# Side-chain substitutions in a minibinder against Zeta toxin

The chosen site on Zeta toxin from Pseudomonadota posed a mixed chemical problem. Methionines and phenylalanines lay among acidic side chains and arginines, so a binder had to cover nonpolar surface while leaving nearby charges paired or solvated. All structures and binding outcomes described here were computed, and none was measured experimentally.

Target sequence: MSKQSPINLICGPVGSGKSTYANQLAEQLDAVVFSMDEWMAKLFQPDIPKGTTVNSMTPEWFAERVDRCESMIYALAEAVLRRGRSVILDLGFIRKARRNKAYNFATNLGIAHTLHYVNTEESIRRMRVEHRNRVGGSTYAFRVTPEMFDFAERMFEAPTSEELGNARIVSMTGTSDN

Starting 64-residue minibinder: MKKKLKLKPFENVEEVKEYLSKNFPPEKIQPYSYALIDFKDLTEKEKLEQLEELVKALIKEENK

Co-folded model of the target and the binder:
Amino acid sequence: MSKQSPINLICGPVGSGKSTYANQLAEQLDAVVFSMDEWMAKLFQPDIPKGTTVNSMTPEWFAERVDRCESMIYALAEAVLRRGRSVILDLGFIRKARRNKAYNFATNLGIAHTLHYVNTEESIRRMRVEHRNRVGGSTYAFRVTPEMFDFAERMFEAPTSEELGNARIVSMTGTSDN
Amino acid sequence: MKKKLKLKPFENVEEVKEYLSKNFPPEKIQPYSYALIDFKDLTEKEKLEQLEELVKALIKEENK
Repeated sequence: MSKQSPINLICGPVGSGKSTYANQLAEQLDAVVFSMDEWMAKLFQPDIPKGTTVNSMTPEWFAERVDRCESMIYALAEAVLRRGRSVILDLGFIRKARRNKAYNFATNLGIAHTLHYVNTEESIRRMRVEHRNRVGGSTYAFRVTPEMFDFAERMFEAPTSEELGNARIVSMTGTSDN
Repeated sequence: MKKKLKLKPFENVEEVKEYLSKNFPPEKIQPYSYALIDFKDLTEKEKLEQLEELVKALIKEENK
């Protein structure tokens, strides 16, 4: 029997194509996608260009709002799962601690999950980001400079060998064959 | 444009946050926050390390 996990977690380094992969997977699984970047942009982007209060735009300001979104996303994901639909969690998953939170979510519900590690080559990811910056395809002015790319690269914790034992490893260049 | 100088190693998170707020507008810092989404879960040492990396990246970006 082919088993499709109802809970799907998307992780990968900067520029790997996580959102593109998430949308493709959602079509295949008839799944509901939750995107942290989309929620943050739609709910809080208007506050950013104006400079709102002391500590607005700090990592702590941002992280607090991420936590609020994450809490609502997990509540909604559970509701979707209870109705028999699959979910895709595109929540950044930069560090293992947040991936562990998702694993615990699945375990507490007794529902199967799959980690999708979008491990696209750095050279491809860097070129993709540079192209995106030139054509201005972003919803907002979040250009990814080389300094931001390098910073994000250093912050990313790749899945451990234990995590990879139960993961699907993909590259966005490899998925186009479907 | 005024160069941003790192005078000495930062001793704690509060010092780095004060440096950041004094030397960079929120709009320059915010895009990096997407790479720091779990900042609140970090130890004080990890927070200091990440904020120091942020300062280095911002200074490098300013000096280009």

The binder initially laid its second helix and the following loop across target Met57, Phe62, Met148 and Phe151, with its third helix alongside target Phe151 and Met155. Each mutant was made from, and compared with, the best design so far, called the parent. All substitutions were in the binder.

## Isoleucine 37 to leucine, aspartate 38 to leucine, leucine 42 to glycine

These loop substitutions were predicted to destabilize the complex greatly. Binder Leu37 kept target Val66 but lost Phe62 and Ile94, and the binder shifted. Target Arg95 lost both its salt bridge to position 38 and its packing against position 42, plausibly leaving its charge poorly compensated.

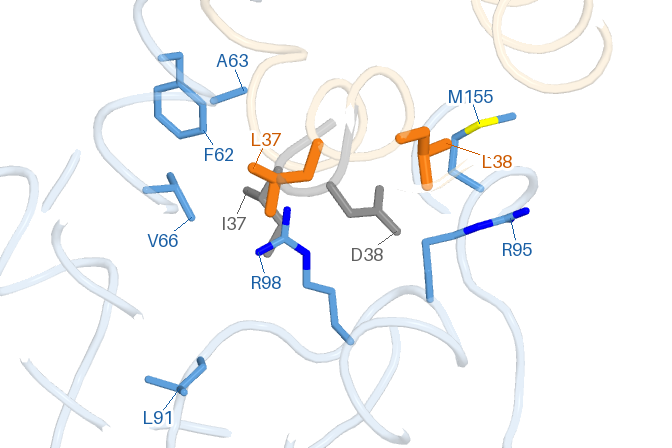
Isoleucine 37 to leucine and aspartate 38 to leucine (old side chains gray, new orange) near target Phe62, Val66 and Arg95 (blue). Here and below, any dashes link polar atoms that lie close in one sampled model; a bond that most other predictions lack is treated as absent in the text.

## Proline 26 to phenylalanine, proline 31 to tryptophan, phenylalanine 39 to proline

The result was a large predicted loss, and the mutant could not be placed reliably. In the parent, the two prolines had rested against target Met57, Phe142 and Met148, and binder Phe39 against target Pro59 and Glu60. Bulky rings may have crowded the proline sites, while the new proline may have distorted the loop.

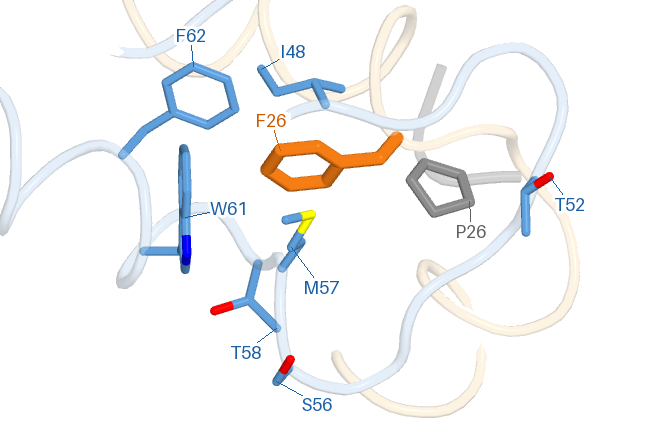
Proline 26 to phenylalanine near target Ile48, Thr52 and Met57.

## Serine 33 to phenylalanine, lysine 40 to leucine, alanine 57 to serine

This combination was predicted to improve binding and became the parent. Binder Ser33 had touched only target Phe62, whereas phenylalanine also reached Met57, Thr58 and Pro59. Binder Leu40 traded salt bridges with target Glu64 and Asp67 for packing along Glu60, Ala63 and Glu64, and binder Ser57 merely grazed target Phe151. Greater nonpolar burial probably helped, although no substitution was tested alone.

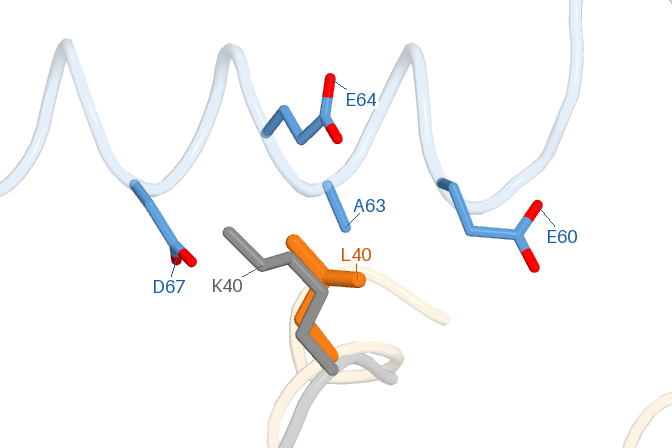
Lysine 40 to leucine beside target Glu60, Ala63, Glu64 and Asp67.

## Proline 26 to asparagine, glutamate 46 to glutamine, glutamate 61 to glycine

The calculation strongly disfavored this mutant and found no dependable arrangement for it. Neutral glutamine could not reproduce the salt bridge from binder Glu46 to target Arg95. Glycine removed a side chain that had lain against target Thr145 and Glu147, and may have loosened the third helix.

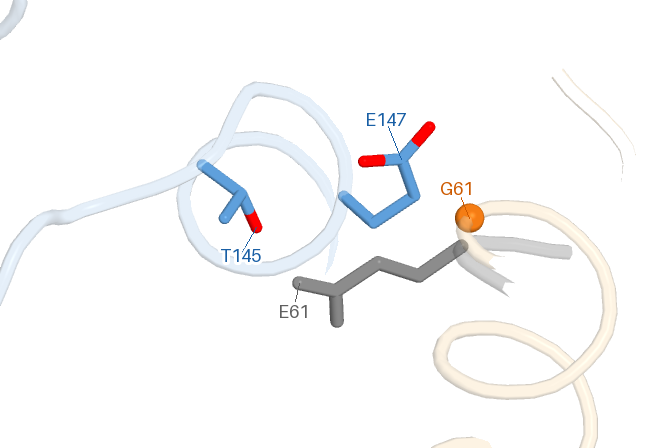
Glutamate 61 to glycine, overlaid on the parent's pose, near target Thr145 and Glu147.

## Proline 26 to glutamine, leucine 40 to tyrosine, glutamate 61 to alanine

The predicted effect was strongly negative. Binder Gln26 gained hydrogen bonds to the target backbone at Val54 and Met57, as did binder Tyr40 at target Glu60. However, binder Ala61 only brushed target Glu147, and binder Tyr34 lost target Tyr140. New hydrogen bonds may have added little because they replace existing bonds to water.

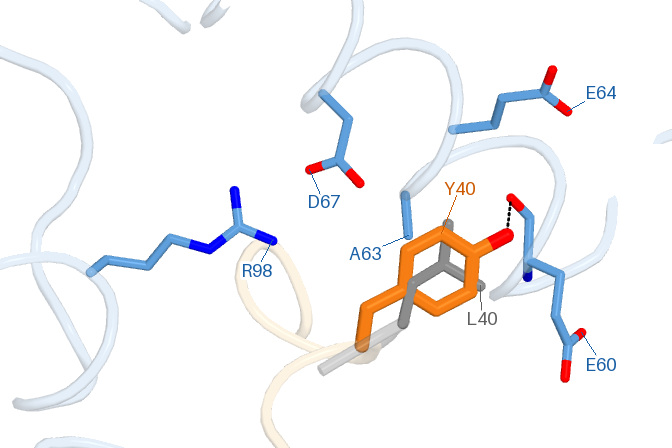
Leucine 40 to tyrosine alongside target Glu60, Ala63 and Glu64.

## Proline 9 to lysine, phenylalanine 39 to tyrosine, leucine 40 to valine

Predicted binding was essentially unchanged, and the parent was retained. Binder position 9 made no steady contact in either form, and Tyr39 covered target Pro59 and Glu60 as phenylalanine had. The shorter binder Val40 reached only target Ala63, and binder Ile37 lost target Phe62, without evident net cost.

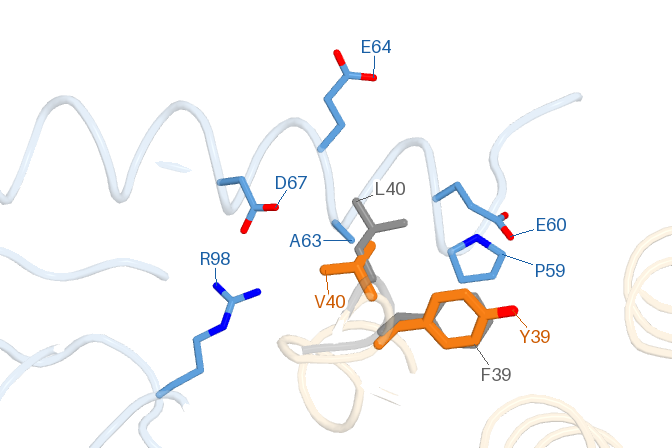
Leucine 40 to valine and phenylalanine 39 to tyrosine near target Pro59, Glu60 and Ala63.

## Tyrosine 34 to glycine, aspartate 41 to leucine, glutamate 53 to aspartate, serine 57 to proline

Together these were predicted to impair binding severely, leaving the binder's position uncertain. Glycine deleted a ring that had contacted target Asp37, Phe62, Tyr140 and Phe142, and leucine removed a charge paired with target Arg98. Glycine and proline may also have disrupted their helices.

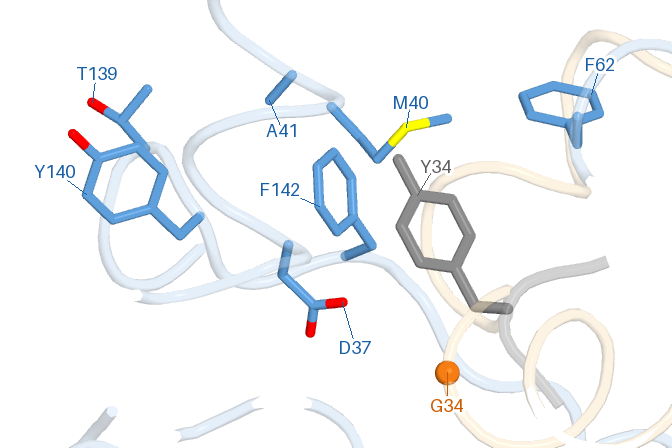
Tyrosine 34 to glycine among target Asp37, Phe62, Tyr140 and Phe142.

## Lysine 28 to isoleucine, tyrosine 34 to phenylalanine, leucine 40 to tyrosine

A large loss was predicted, with no trustworthy bound structure. Binder Lys28 had scarcely reached target Met148. Position 34 kept its ring but lost a hydroxyl that might suit target Asp37, and position 40 became bulkier. The parent's contacts did not identify the cause.

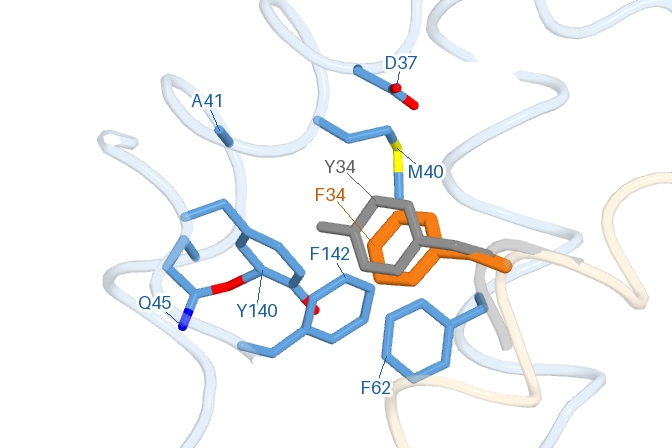
Tyrosine 34 to phenylalanine near target Asp37, Met40 and Phe62.

## Tyrosine 32 to phenylalanine, phenylalanine 33 to glutamate, alanine 35 to serine, aspartate 38 to glycine

This set was predicted to destabilize the complex markedly, and its geometry remained unresolved. Binder Phe33 had covered target Met57 and Phe62, and binder Ala35 had met target Phe151 and Ala152. Polar replacements probably suited these surfaces poorly, while glycine eliminated a salt-bridge partner of target Arg98.

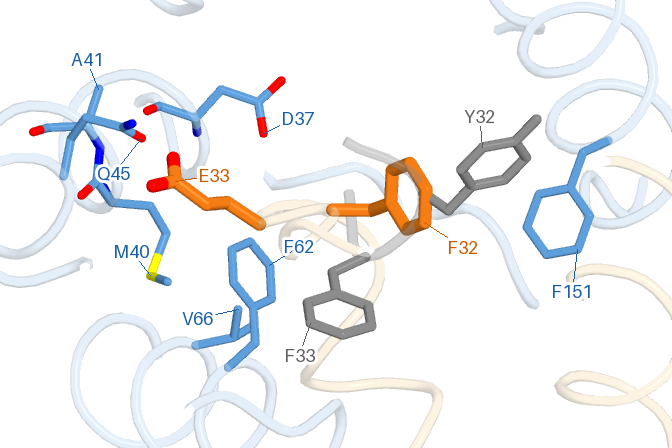
Phenylalanine 33 to glutamate and tyrosine 32 to phenylalanine, overlaid on the parent's pose, with target Phe62 and Phe151.

## Tyrosine 34 to methionine, aspartate 38 to glycine, glutamate 61 to tyrosine

The mutant was disfavored by the calculation. Binder Met34 retained target Asp37 and Phe62 but not Tyr140 or Phe142, and binder Gly38 could not pair with target Arg98. Binder Tyr61 kept its predecessor's packing without the like charge near target Glu147, but any relief was apparently outweighed.

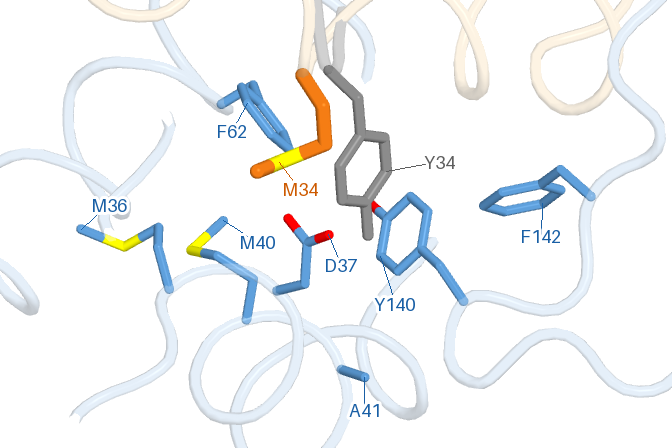
Tyrosine 34 to methionine with target Asp37, Phe62, Tyr140 and Phe142.

## Lysine 17 to tyrosine, glutamine 30 to arginine, proline 31 to alanine, leucine 40 to lysine

The predicted loss was large. In the first helix, binder Tyr17 replaced a salt bridge to target Glu60 with a hydrogen bond and added packing. Binder Lys40 exchanged packing for a salt bridge to target Asp67, and binder Ala31 kept proline's contacts. Binder Arg30 placed a charge against target Ile48, Met57 and Phe62, possibly a costly burial.

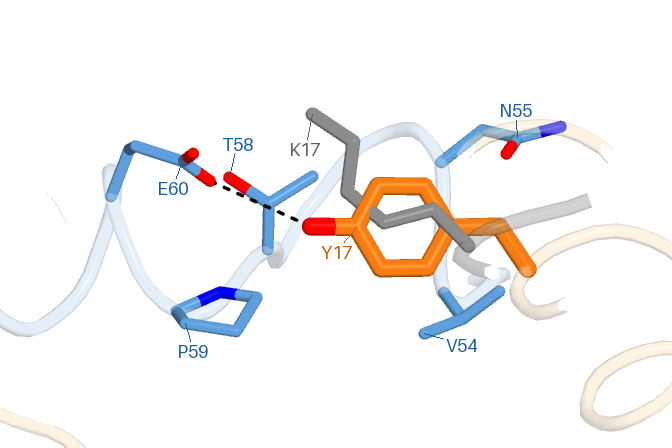
Lysine 17 to tyrosine beside target Val54, Thr58, Pro59 and Glu60.

## Leucine 40 to isoleucine, glutamate 46 to asparagine, glutamate 61 to methionine

These substitutions were predicted to impair binding greatly, and no reliable placement emerged. Asparagine removed a charge that had paired with target Arg95, and isoleucine's branching near the backbone may have altered the loop. Neither explanation could be separated from the change facing target Glu147.

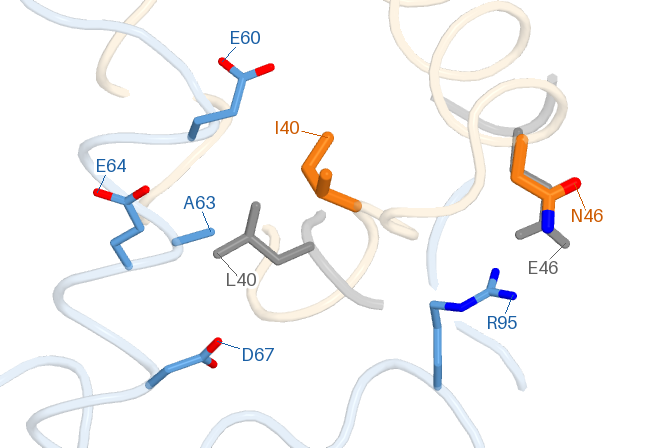
Leucine 40 to isoleucine and glutamate 46 to asparagine, overlaid on the parent's pose, with target Ala63, Glu64 and Arg95.

## Valine 13 to arginine, phenylalanine 39 to lysine, glutamate 61 to asparagine

The predicted effect was sharply negative, and the binding mode was uncertain. Both new positive charges occupied positions that had been near target Glu60. Any attraction perhaps failed to repay the loss of binder Phe39 against target Pro59, or a disturbance of the binder's own fold.

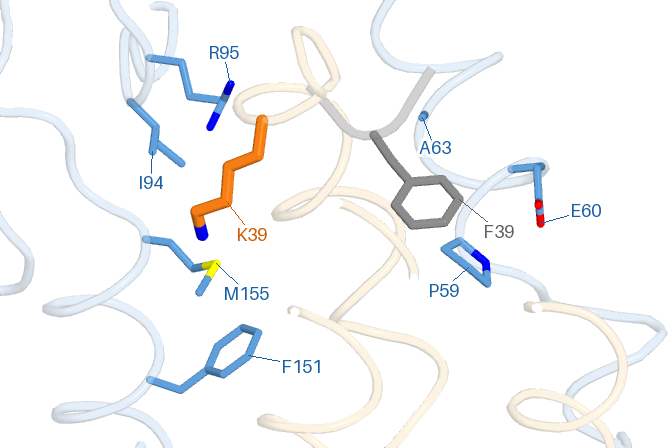
Phenylalanine 39 to lysine, overlaid on the parent's pose, near target Pro59 and Glu60.

## Tyrosine 32 to phenylalanine, aspartate 38 to glycine, glutamine 50 to tyrosine, serine 57 to alanine

The calculation heavily disfavored this combination. The binder shifted, with its residues 32 and 35 leaving target Phe151 and its residue 50 moving from target Met155 to Met148 and Phe151. Binder position 38 lost its salt bridge to target Arg98 and its hydrogen bond to the Arg95 backbone, which may have helped locate the loop.

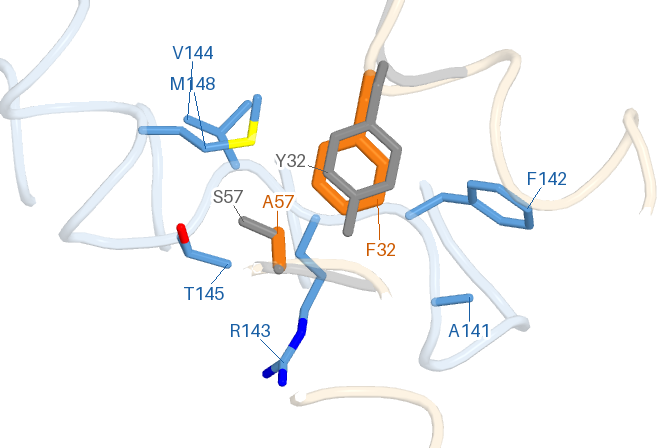
Tyrosine 32 to phenylalanine and serine 57 to alanine, with the parent overlaid on the mutant's pose, near target Phe142, Thr145 and Met148.

## Isoleucine 37 to valine, aspartate 38 to valine, leucine 51 to methionine

Substantial destabilization of the complex was predicted. Binder Val37 retained only target Val66, and binder Met51 preserved contact with target Pro59. Binder Val38 still lay against target Arg95 and Arg98 but offered no countercharge, suggesting that packing alone was insufficient there.

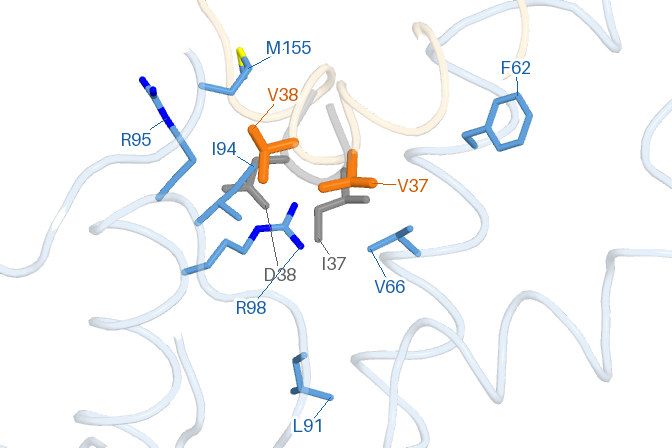
Isoleucine 37 to valine and aspartate 38 to valine near target Val66, Arg95 and Arg98.

## Glutamine 30 to methionine, leucine 36 to methionine, isoleucine 37 to glycine, glutamate 53 to aspartate

This mutant was predicted to stabilize the complex and became the parent. Binder Met30 kept target Ile48 and Met57 and added Phe62, plausibly matching that nonpolar patch better than glutamine. Binder Met36 kept target Phe151 but lost Met155, and binder Asp53 preserved the salt bridge to target Arg154. Binder Gly37 surrendered isoleucine's packing, which was therefore dispensable in this combination. The individual contributions remained unknown.

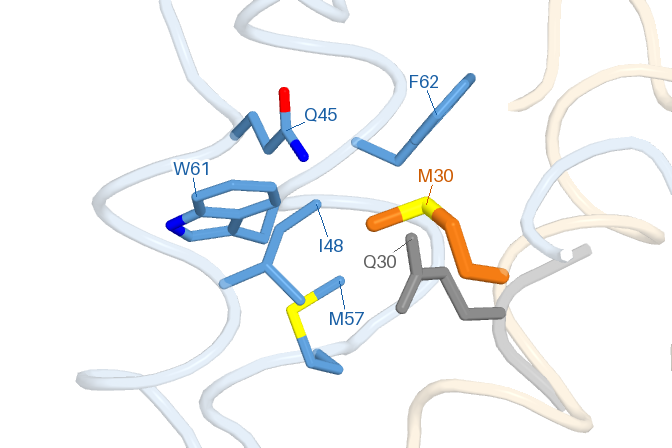
Glutamine 30 to methionine among target Ile48, Met57 and Phe62.

## Proline 26 to isoleucine, phenylalanine 33 to alanine, glutamate 46 to isoleucine

A large predicted loss followed, and the parent was kept. Binder Ile26 lost target Thr52, and the small binder Ala33 no longer reached target Met57. The binder moved, bringing its Ile46 against target Pro59 and Glu60 and drawing its Met30 off target Phe62. Poorer filling around the second helix may have permitted this movement.

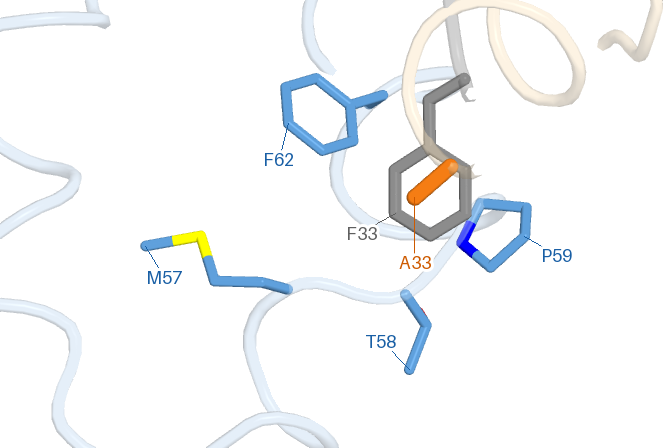
Phenylalanine 33 to alanine beside target Met57, Thr58, Pro59 and Phe62.

## The accumulated substitutions

The best design combined serine 33 to phenylalanine, lysine 40 to leucine and alanine 57 to serine with glutamine 30 to methionine, leucine 36 to methionine, isoleucine 37 to glycine and glutamate 53 to aspartate. It showed a large predicted gain over the start and a confidently modelled interface.

Final sequence: MKKKLKLKPFENVEEVKEYLSKNFPPEKIMPYFYAMGDFLDLTEKEKLEQLEDLVKSLIKEENK

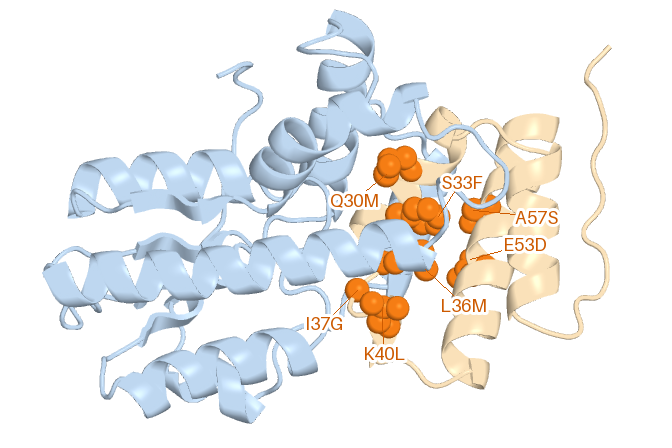
The final complex, with the target pale blue, the binder pale orange and side chains differing from the start as orange spheres.

## What the predictions favored

The predictions favored a nonpolar center, with binder Met30 and Phe33 over target Met57 and Phe62, binder Tyr34 beside target Asp37 and Met40, and binder Tyr32, Ala35 and Met36 around target Phe151. In the binder's loop, an aromatic ring at 39 and leucine or valine at 40 were compatible with the site, and glycine was accommodated at 37. Around this center, they favored complementary charges: binder Asp38 and Asp41 at the target's Arg95 and Arg98 pair, an acid at binder position 53 for target Arg154, and binder Lys17 for target Glu60.

Every mutant that replaced binder Pro26, Tyr32, Phe33, Tyr34, Asp38, Glu46 or Glu61 was disfavored, although Glu61 faced a like charge. Because substitutions always came in groups, these individual preferences remained inferences. Overall, the predictions argued against adding charge at binder positions 30, 33 or 39, introducing prolines into the interface, trimming the central aromatic side chains, or removing the acids facing the target's arginines.